# Editing a minibinder against a Micrococcales protein

A tryptophan sits on a loop of the target, near a pair of phenylalanines and a proline, forming a greasy patch with backbone groups available for hydrogen bonding. The target is a pyridoxamine 5'-phosphate oxidase N-terminal domain-containing protein from Micrococcales, and the sequence shown may be just one domain of it.

Target sequence: MTAYEDASPASDADWTRLGAESFVSLGTFRKNGEVVSTPVWIAPDGAALVVTTERSTGKVKRLRRNARVVLQPCSRMGKVEPGAPLVKAVAVVTDTAAAERSATDALGKKYGFQFRAFLTVERFVRRLQRRPGERVILRITRRGAGDDGAD

Starting binder: QNKEELVDAVIFQLQQQFYENGGSSSDESRQQFLEKVDKELRDNAKDNDSPVFFDKIERVIKAFLSLLQ

Predicted starting complex, target first:
Amino acid sequence: MTAYEDASPASDADWTRLGAESFVSLGTFRKNGEVVSTPVWIAPDGAALVVTTERSTGKVKRLRRNARVVLQPCSRMGKVEPGAPLVKAVAVVTDTAAAERSATDALGKKYGFQFRAFLTVERFVRRLQRRPGERVILRITRRGAGDDGAD
Amino acid sequence: QNKEELVDAVIFQLQQQFYENGGSSSDESRQQFLEKVDKELRDNAKDNDSPVFFDKIERVIKAFLSLLQ
């Protein structure tokens, strides 16, 4: 049984809470069903939640094969409190200019200078590692109670 | 203050690098390292002028990335 099967459809309250949390644990799935969870910054953008990440990350690779995700409030270091909701959702990787602008605006509005500083530090890290980088957007939409049957 | 928020951003970026290089949230030694760096950078931000603080940030980033190799 996977963490996705254990997760609940998002209630309105859980979805609103996830969009307001400073950090959310984003779980993506390996081919064998094992979850890989990392803390992310997340922001509401319309009915969706948005996350930005580098194109070359493992989470993007996993999402291109399996768009199912689980979300859970967490601490800055990824610690989850007992009783925190574990919510199922679907994440689509997008790299259109319009989607990037919308998500960047949403994240910038929520996190302010921290978000701009994070991106600046990332550019510095990429220069030190001599690796190219390109950011993509994860656009996350909730799954209703009946949606699992349509997979 | 902006220095505090910069420290937050640096620590979160290093944490993302850790996870993307095969780390897990249960790796307590690397988590403890990040907590020590967090405190060290915040103390430096209080005690030193901006050029010294930015130099410290650069050195910390280089050291951490070297540990991931």
């Amino acid at each position: 049984m996977t963490a996705y099967e254990d997760a609940s459809p998002a209630s309105d309250a859980d979805w609103t809470r996830l969009g307001a949390e400073s950090f959310v644990s984003l779980g993506t799935f390996r081919k064998n069903g094992e979850v890989v969870s990392t803390p992310v910054w997340i922001a509401p953008d319309g009915a969706a939640l948005v996350v930005t990440t580098e194109r070359s990350t493992g989470k993007v690779k996993r999402l291109r094969r399996n768009a199912r995700v689980v979300l859970q409030p967490c601490s800055r270091m990824g610690k989850v409190e007992p009783g925190a909701p574990l919510v199922k959702a679907v994440a689509v990787v997008t790299d259109t200019a319009a989607a990037e602008r919308s998500a960047t605006d949403a994240l910038g509005k929520k996190y302010g200078f921290q978000f701009r500083a994070f991106l600046t530090v990332e550019r510095f890290v990429r220069r030190l590692q001599r690796r190219p980088g390109e950011r993509v957007i994860l656009r996350i939409t909730r799954r209703g109670a009946g949606d699992d049957g349509a997979d | 203050q902006n220095k505090e928020e910069l420290v937050d951003a640096v620590i979160f970026q290093l944490q993302q690098q850790f996870y993307e290089n095969g780390g897990s949230s249960s790796d307590e030694s690397r988590q403890q390292f990040l907590e020590k760096v967090d405190k060290e950078l915040r103390d430096n931000a209080k005690d030193n002028d901006s050029p010294v603080f930015f130099d410290k940030i650069e050195r910390v980033i280089k050291a951490f990335l070297s540990l991931l190799q």

The binder has 69 residues and three helices. Helix 1 runs past that patch, helix 2 approaches target R76, and helix 3 leans against target F124, V125 and L128. Every structure here is modelled, and every verdict on binding is a prediction drawn from a computed interface, not a measurement. Each candidate edits the binder and is compared with the template, meaning the best design so far.

## Q17Y

What happens when Q17 in helix 1 becomes tyrosine?

Prediction: Q17Y comes out behind. The glutamine touches target V125 and hydrogen bonds to target R131. Tyrosine keeps V125 but takes Q129 as its bonding partner, while binder Q15 gains a bond to the target's M77 backbone. The exchange may be a poor one, though the contacts offer no clear cause. The starting design remains the template.

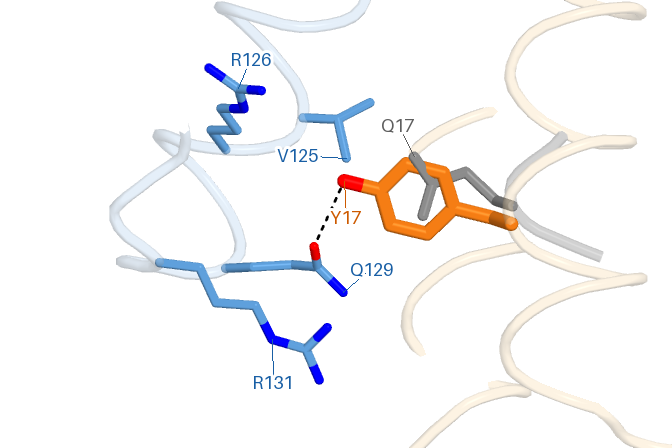
Q17Y near target V125, Q129 and R131, with the old side chain gray, the new one orange and target residues blue. In every panel, a dashed line is a polar contact in that particular model; the text goes by what most predictions agree on, which may be fewer bonds.

## Q13M, E20I and K62W

How do methionine and isoleucine in helix 1 fare alongside tryptophan in helix 3?

Prediction: The trio underperforms in silico and is set aside. M13 still lies against target F118, V121 and E122, but lacks glutamine's hydrogen bond to the F118 backbone. I20 touches target E54 and gives up both T57 and the salt bridge to K59. W62 meets target L128, just as lysine does. Losing polar bonds for little new packing is a plausible cause, but the edits cannot be judged separately.

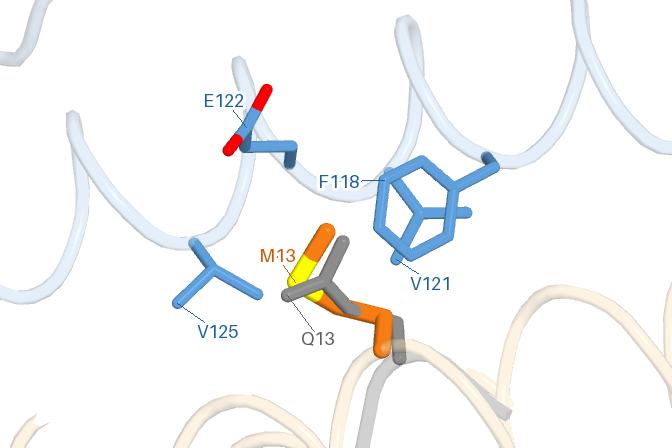
Q13M beside target F118, V121, E122 and V125.

## E5V, V7A and D8A

What follows from placing small nonpolar residues early in helix 1?

Prediction: Together these edits are predicted to be harmful, so the template stays. V5 retains glutamate's contacts with target F113 and Q114, and position 7 has no steady partner either way. A8 only grazes target R76, losing aspartate's salt bridge to it and the hydrogen bond to Q114. That loss is the likeliest suspect, and new contacts from binder V10, E20 and Q31 apparently do not compensate.

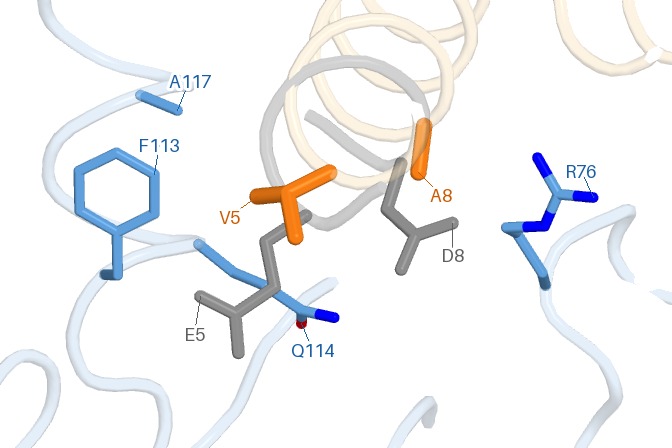
E5V and D8A with target R76, F113, Q114 and A117.

## V7E, Q16L and I61Y

What if two edits in helix 1 accompany a tyrosine in helix 3?

Prediction: This candidate falls far behind and is dropped. The modelled binder has no reliable placement, so its new contacts cannot be read. In the template, V7 has no steady partner, Q16 touches target F118 and bonds to the P39 backbone, and I61 rests against target F124. Leucine cannot form that side-chain bond and tyrosine needs more room than isoleucine, but any of the edits could be responsible.

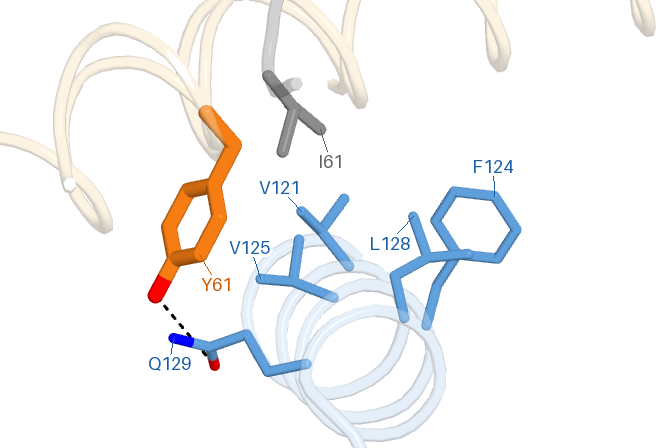
I61Y near target V121, F124, V125 and L128.

## I61W

What does tryptophan alone do at position 61?

Prediction: I61W underperforms badly in silico and is not kept. Isoleucine nestles against target F124, whereas the tryptophan version yields no trustworthy arrangement of the complex. A large ring may crowd the interface or disturb the binder's own helices, an inference that also fits the candidate carrying I61Y.

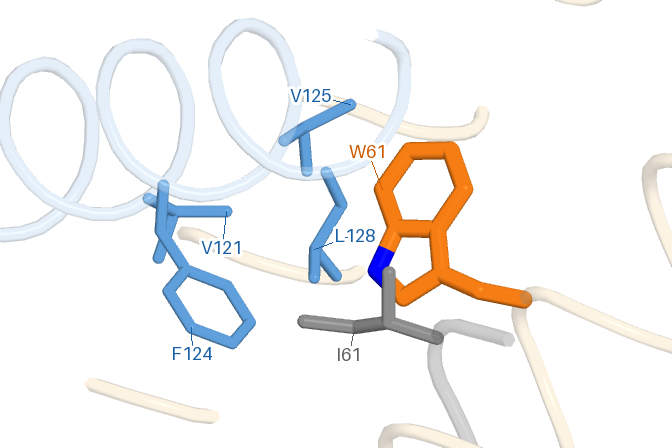
I61W with target V121, F124, V125 and L128.

## E20P

How does proline fare at position 20 of helix 1?

Prediction: E20P is predicted to be very harmful, leaving the template unchanged. Glutamate touches target T57 and pairs with K59, despite the nearby negative charge of E54. With proline, these give way to a backbone-to-backbone bond with target G58. Binder N21 gains a bond to target R62, but binder Y19 loses target T38 and P39. Proline lacks both a charge and a backbone NH, so it probably distorts the helix besides removing the salt bridge.

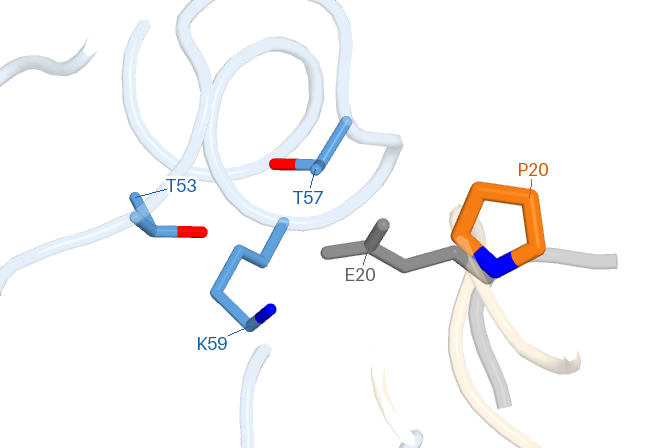
E20P beside target T53, T57 and K59.

## F12L

What happens when F12, in the middle of helix 1, becomes leucine?

Prediction: F12L comes out behind in the prediction and is discarded. Phenylalanine reaches target F23, P39, V40, W41 and F118. Leucine keeps the aromatic neighbours but loses P39 and V40, and binder Q15 lets go of target M77. The smaller side chain seems to fill this pocket less completely.

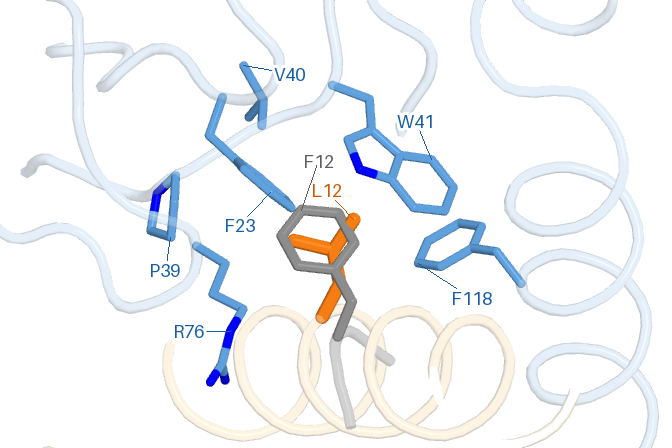
F12L among target F23, P39, V40, W41 and F118.

## F12Y

And what happens with tyrosine at the same position?

Prediction: F12Y outperforms the template in silico and replaces it. The ring leaves target P39 but still meets F23, V40, W41 and F118, and tyrosine adds a hydrogen bond to the W41 backbone. Nearby, binder Q13 takes over target V125 from Q17 and loses its bond to the F118 backbone, while binder Q16 also leaves F118. The likely advantage is a ring that fills the pocket while its hydroxyl finds a polar partner.

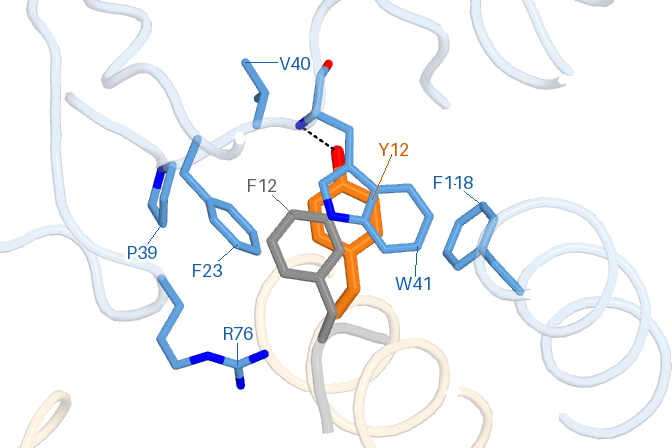
F12Y among target F23, P39, V40, W41 and F118.

## Y12A, E20D and D38E

What comes of alanine at position 12 plus two swaps between acidic residues?

Prediction: The combination trails the new template by a wide margin and is dropped. A12 touches only target W41 and F118, without tyrosine's backbone bond. The shorter D20 keeps target T57 but sits near the like-charged E54. In helix 2, E38 preserves the salt bridge to target R76 and loses M77. Binder Q16 also trades the target's P39 backbone for E122 and R135. The emptied pocket looks most costly, although this candidate alone cannot establish that.

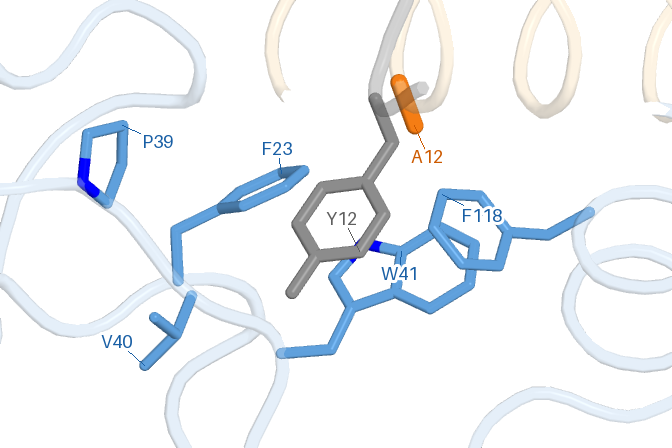
Y12A with target F23, P39, V40, W41 and F118.

## Y12A

What does Y12A do by itself?

Prediction: It too comes out far behind, so Y12 stays. Alanine again loses target F23, V40 and the W41 backbone bond, and binder Q16 again moves from target P39 to E122. This edit suffices for a large predicted loss, leaving the effects of E20D and D38E unresolved. The results at position 12 suggest that filling the pocket matters greatly.

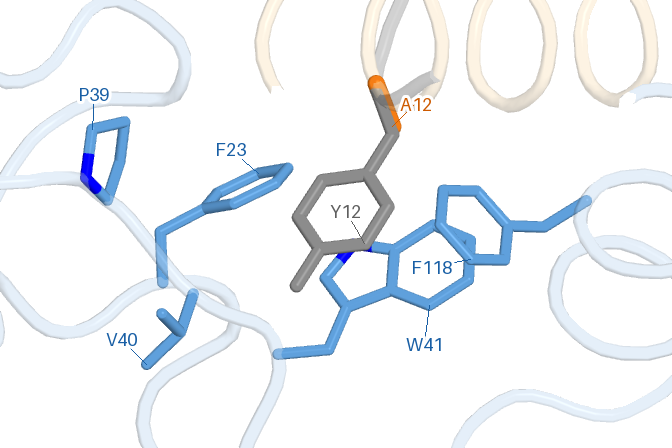
The single edit Y12A amid target F23, V40, W41 and F118.

## D8W

How does tryptophan compare with aspartate at position 8 of helix 1?

Prediction: D8W is predicted to be harmful and is not adopted. In this template, aspartate touches and hydrogen bonds to target Q114. Tryptophan lies against target F23 and R76 instead, and binder Q13 loses target V125. As with the earlier D8A, the edit removes a negative charge near an arginine, which extra greasy surface may not replace.

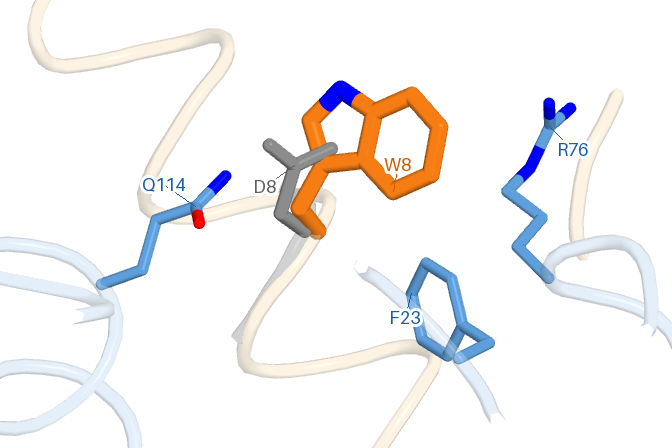
D8W near target F23, R76 and Q114.

## E28N

What happens when E28 in helix 2 becomes asparagine?

Prediction: E28N is predicted to be harmless, finishing about level. Neither side chain has a steady target partner, which probably explains why the charge matters little. The template keeps E28.

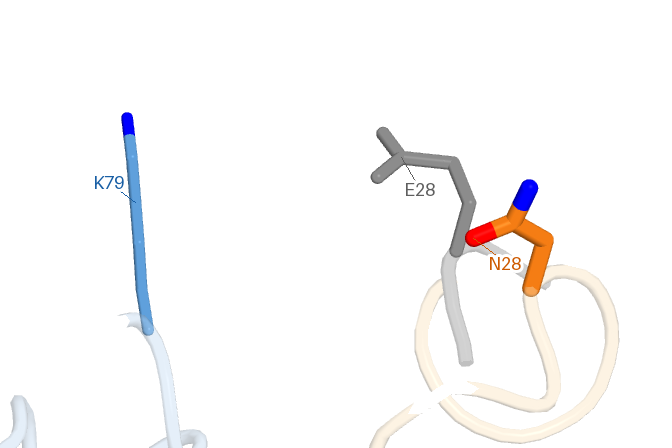
E28N with target K79.

## D8W, Q31F and E58Y

What if each helix receives an aromatic residue?

Prediction: This set underperforms heavily in silico and is set aside. W8 meets target F23, R76 and Q114 but loses aspartate's hydrogen bond. F31 keeps glutamine's contact with target M77 and adds K79. Y58 touches target F124 as glutamate does, while binder K62 loses target L128. Since D8W alone costs less, one or both companions probably add to the damage.

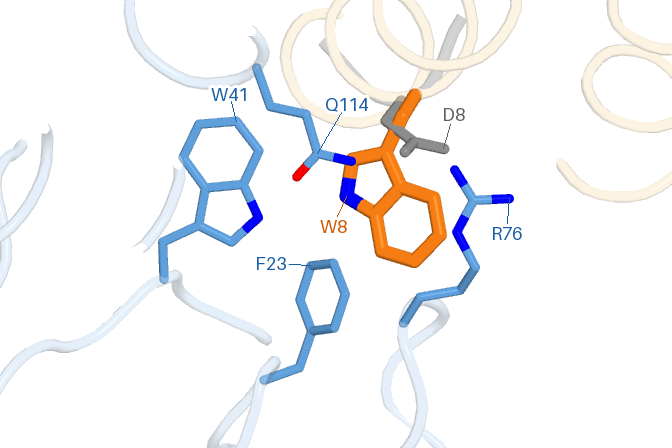
D8W among target F23, W41, R76 and Q114.

## E35D

Does shortening E35 in helix 2 make a difference?

Prediction: E35D draws level in the prediction, and the template is retained. Glutamate rests against target M77, which aspartate merely brushes. This peripheral contact appears to contribute little.

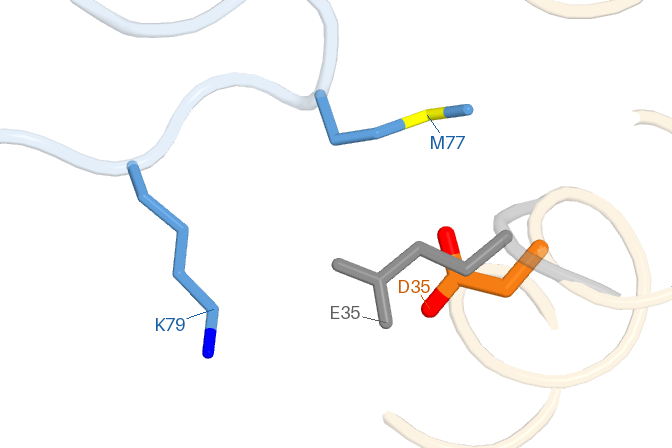
E35D beside target M77 and K79.

## Q1L, A9G and Q15V

How does leucine at the N-terminus fare with glycine and valine in helix 1?

Prediction: The candidate comes out ahead, and all three edits enter the template. L1 reaches target F113, where glutamine has no steady contact. G9 only skims target W41, Q114, A117 and F118, whereas alanine sits against the last two. V15 exchanges a bond to the target's R76 backbone for contact with P39, and binder D8 loses its bond to target Q114. New hydrophobic contacts may drive the gain, and glycine may let the helix settle closer, but no edit is tested alone.

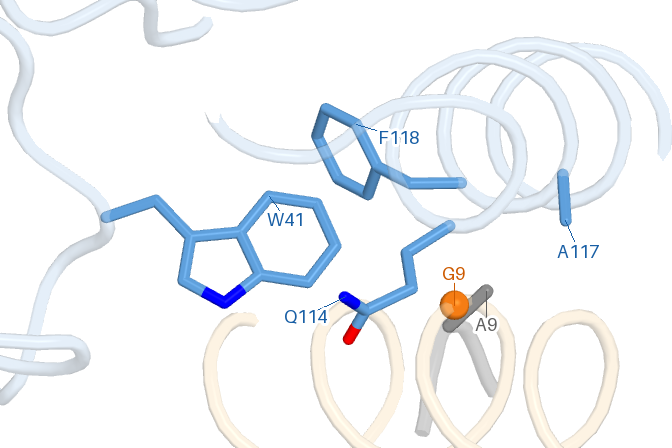
A9G facing target W41, Q114, A117 and F118.

## L1I, G9D and D38E

What follows from isoleucine at position 1, aspartate at 9 and glutamate at 38?

Prediction: These edits are predicted to be severely harmful and are not carried forward. I1 loses target F113. D9 presses against target A117 and F118 and bonds to Q114 and the F118 backbone, while E38 keeps the R76 salt bridge. Binder I61 gains target L128, but binder E5 loses F113 and Q114, and D8 loses Q114. A charged group in a tight, greasy spot may pry the start of helix 1 away, though the blame cannot be assigned to one edit.

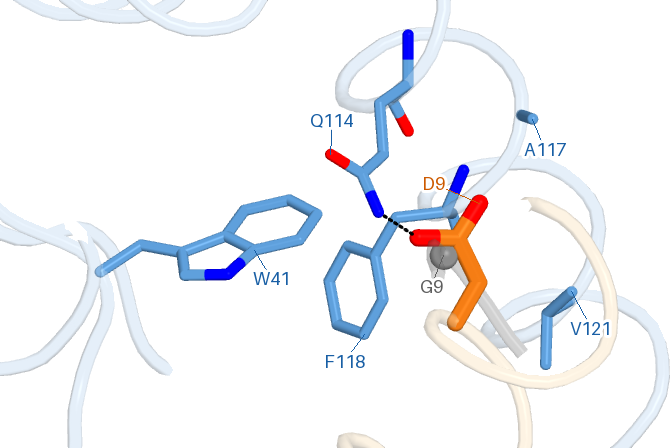
G9D with target W41, Q114, A117, F118 and V121.

## E4N

What happens when E4, early in helix 1, becomes asparagine?

Prediction: E4N lands far behind and is discarded. The model no longer places the binder with confidence, although E4 has no steady target partner, so the contacts do not explain the result. Asparagine favors helices less than glutamate does, which is one possible cause.

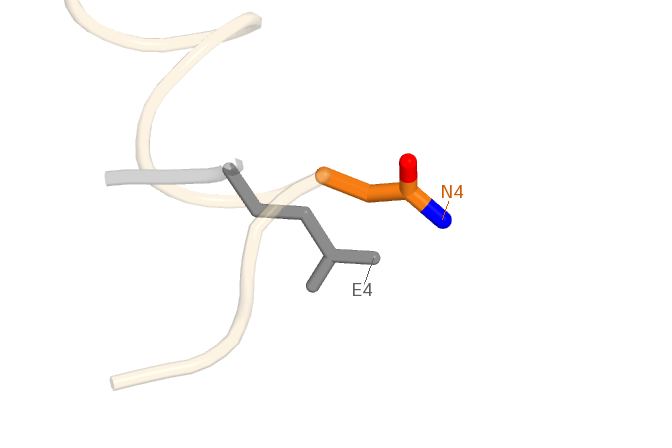
E4N, with no target residue close enough to be drawn.

## The resulting design

The best design carries Q1L, A9G, F12Y and Q15V. It comes out far ahead of the starting binder in the prediction, with a confidently modelled interface.

Final binder: LNKEELVDGVIYQLVQQFYENGGSSSDESRQQFLEKVDKELRDNAKDNDSPVFFDKIERVIKAFLSLLQ

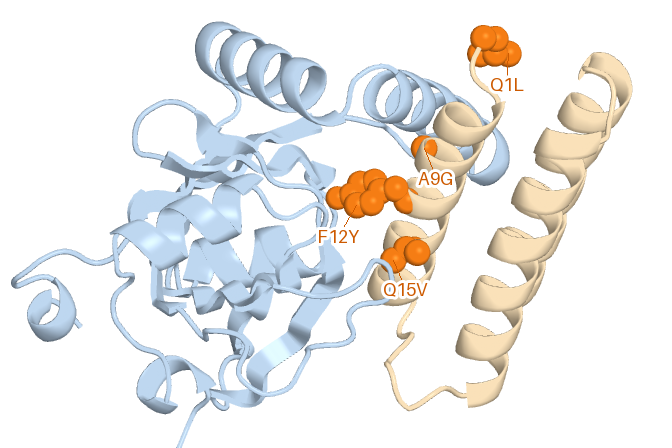
The final complex, with the target pale blue, the binder pale orange and side chains that differ from the start as orange spheres.

## What this target wants from a binder

The predictions favor an aromatic anchor at binder position 12, among target F23, V40, W41 and F118. Tyrosine, which also bonds to the W41 backbone, does best, followed by phenylalanine, with leucine and alanine behind. Around it, they favor leucine at 1 against target F113, glycine at 9 and valine at 15 against target P39, supported only as a group.

Polar partners border this core in the final model. Binder D8 and D38 pair with target R76, E20 pairs with target K59, and Q16 and Q17 bond to the target's P39 backbone and Q129, respectively. Binder Q13 and Y19 add packing along helix 1. On helix 3, I61 and L65 supply aliphatic side chains for target F124, V125 and L128.

The predictions disfavor shrinking the anchor, proline at 20, asparagine at 4, tyrosine at 17 and tryptophan at 8 or 61. Aspartate at 9 is also suspect, while the mild swaps at 28 and 35 appear tolerated. Overall, they favor a snug hydrophobic fit with its surrounding polar bonds over added bulk.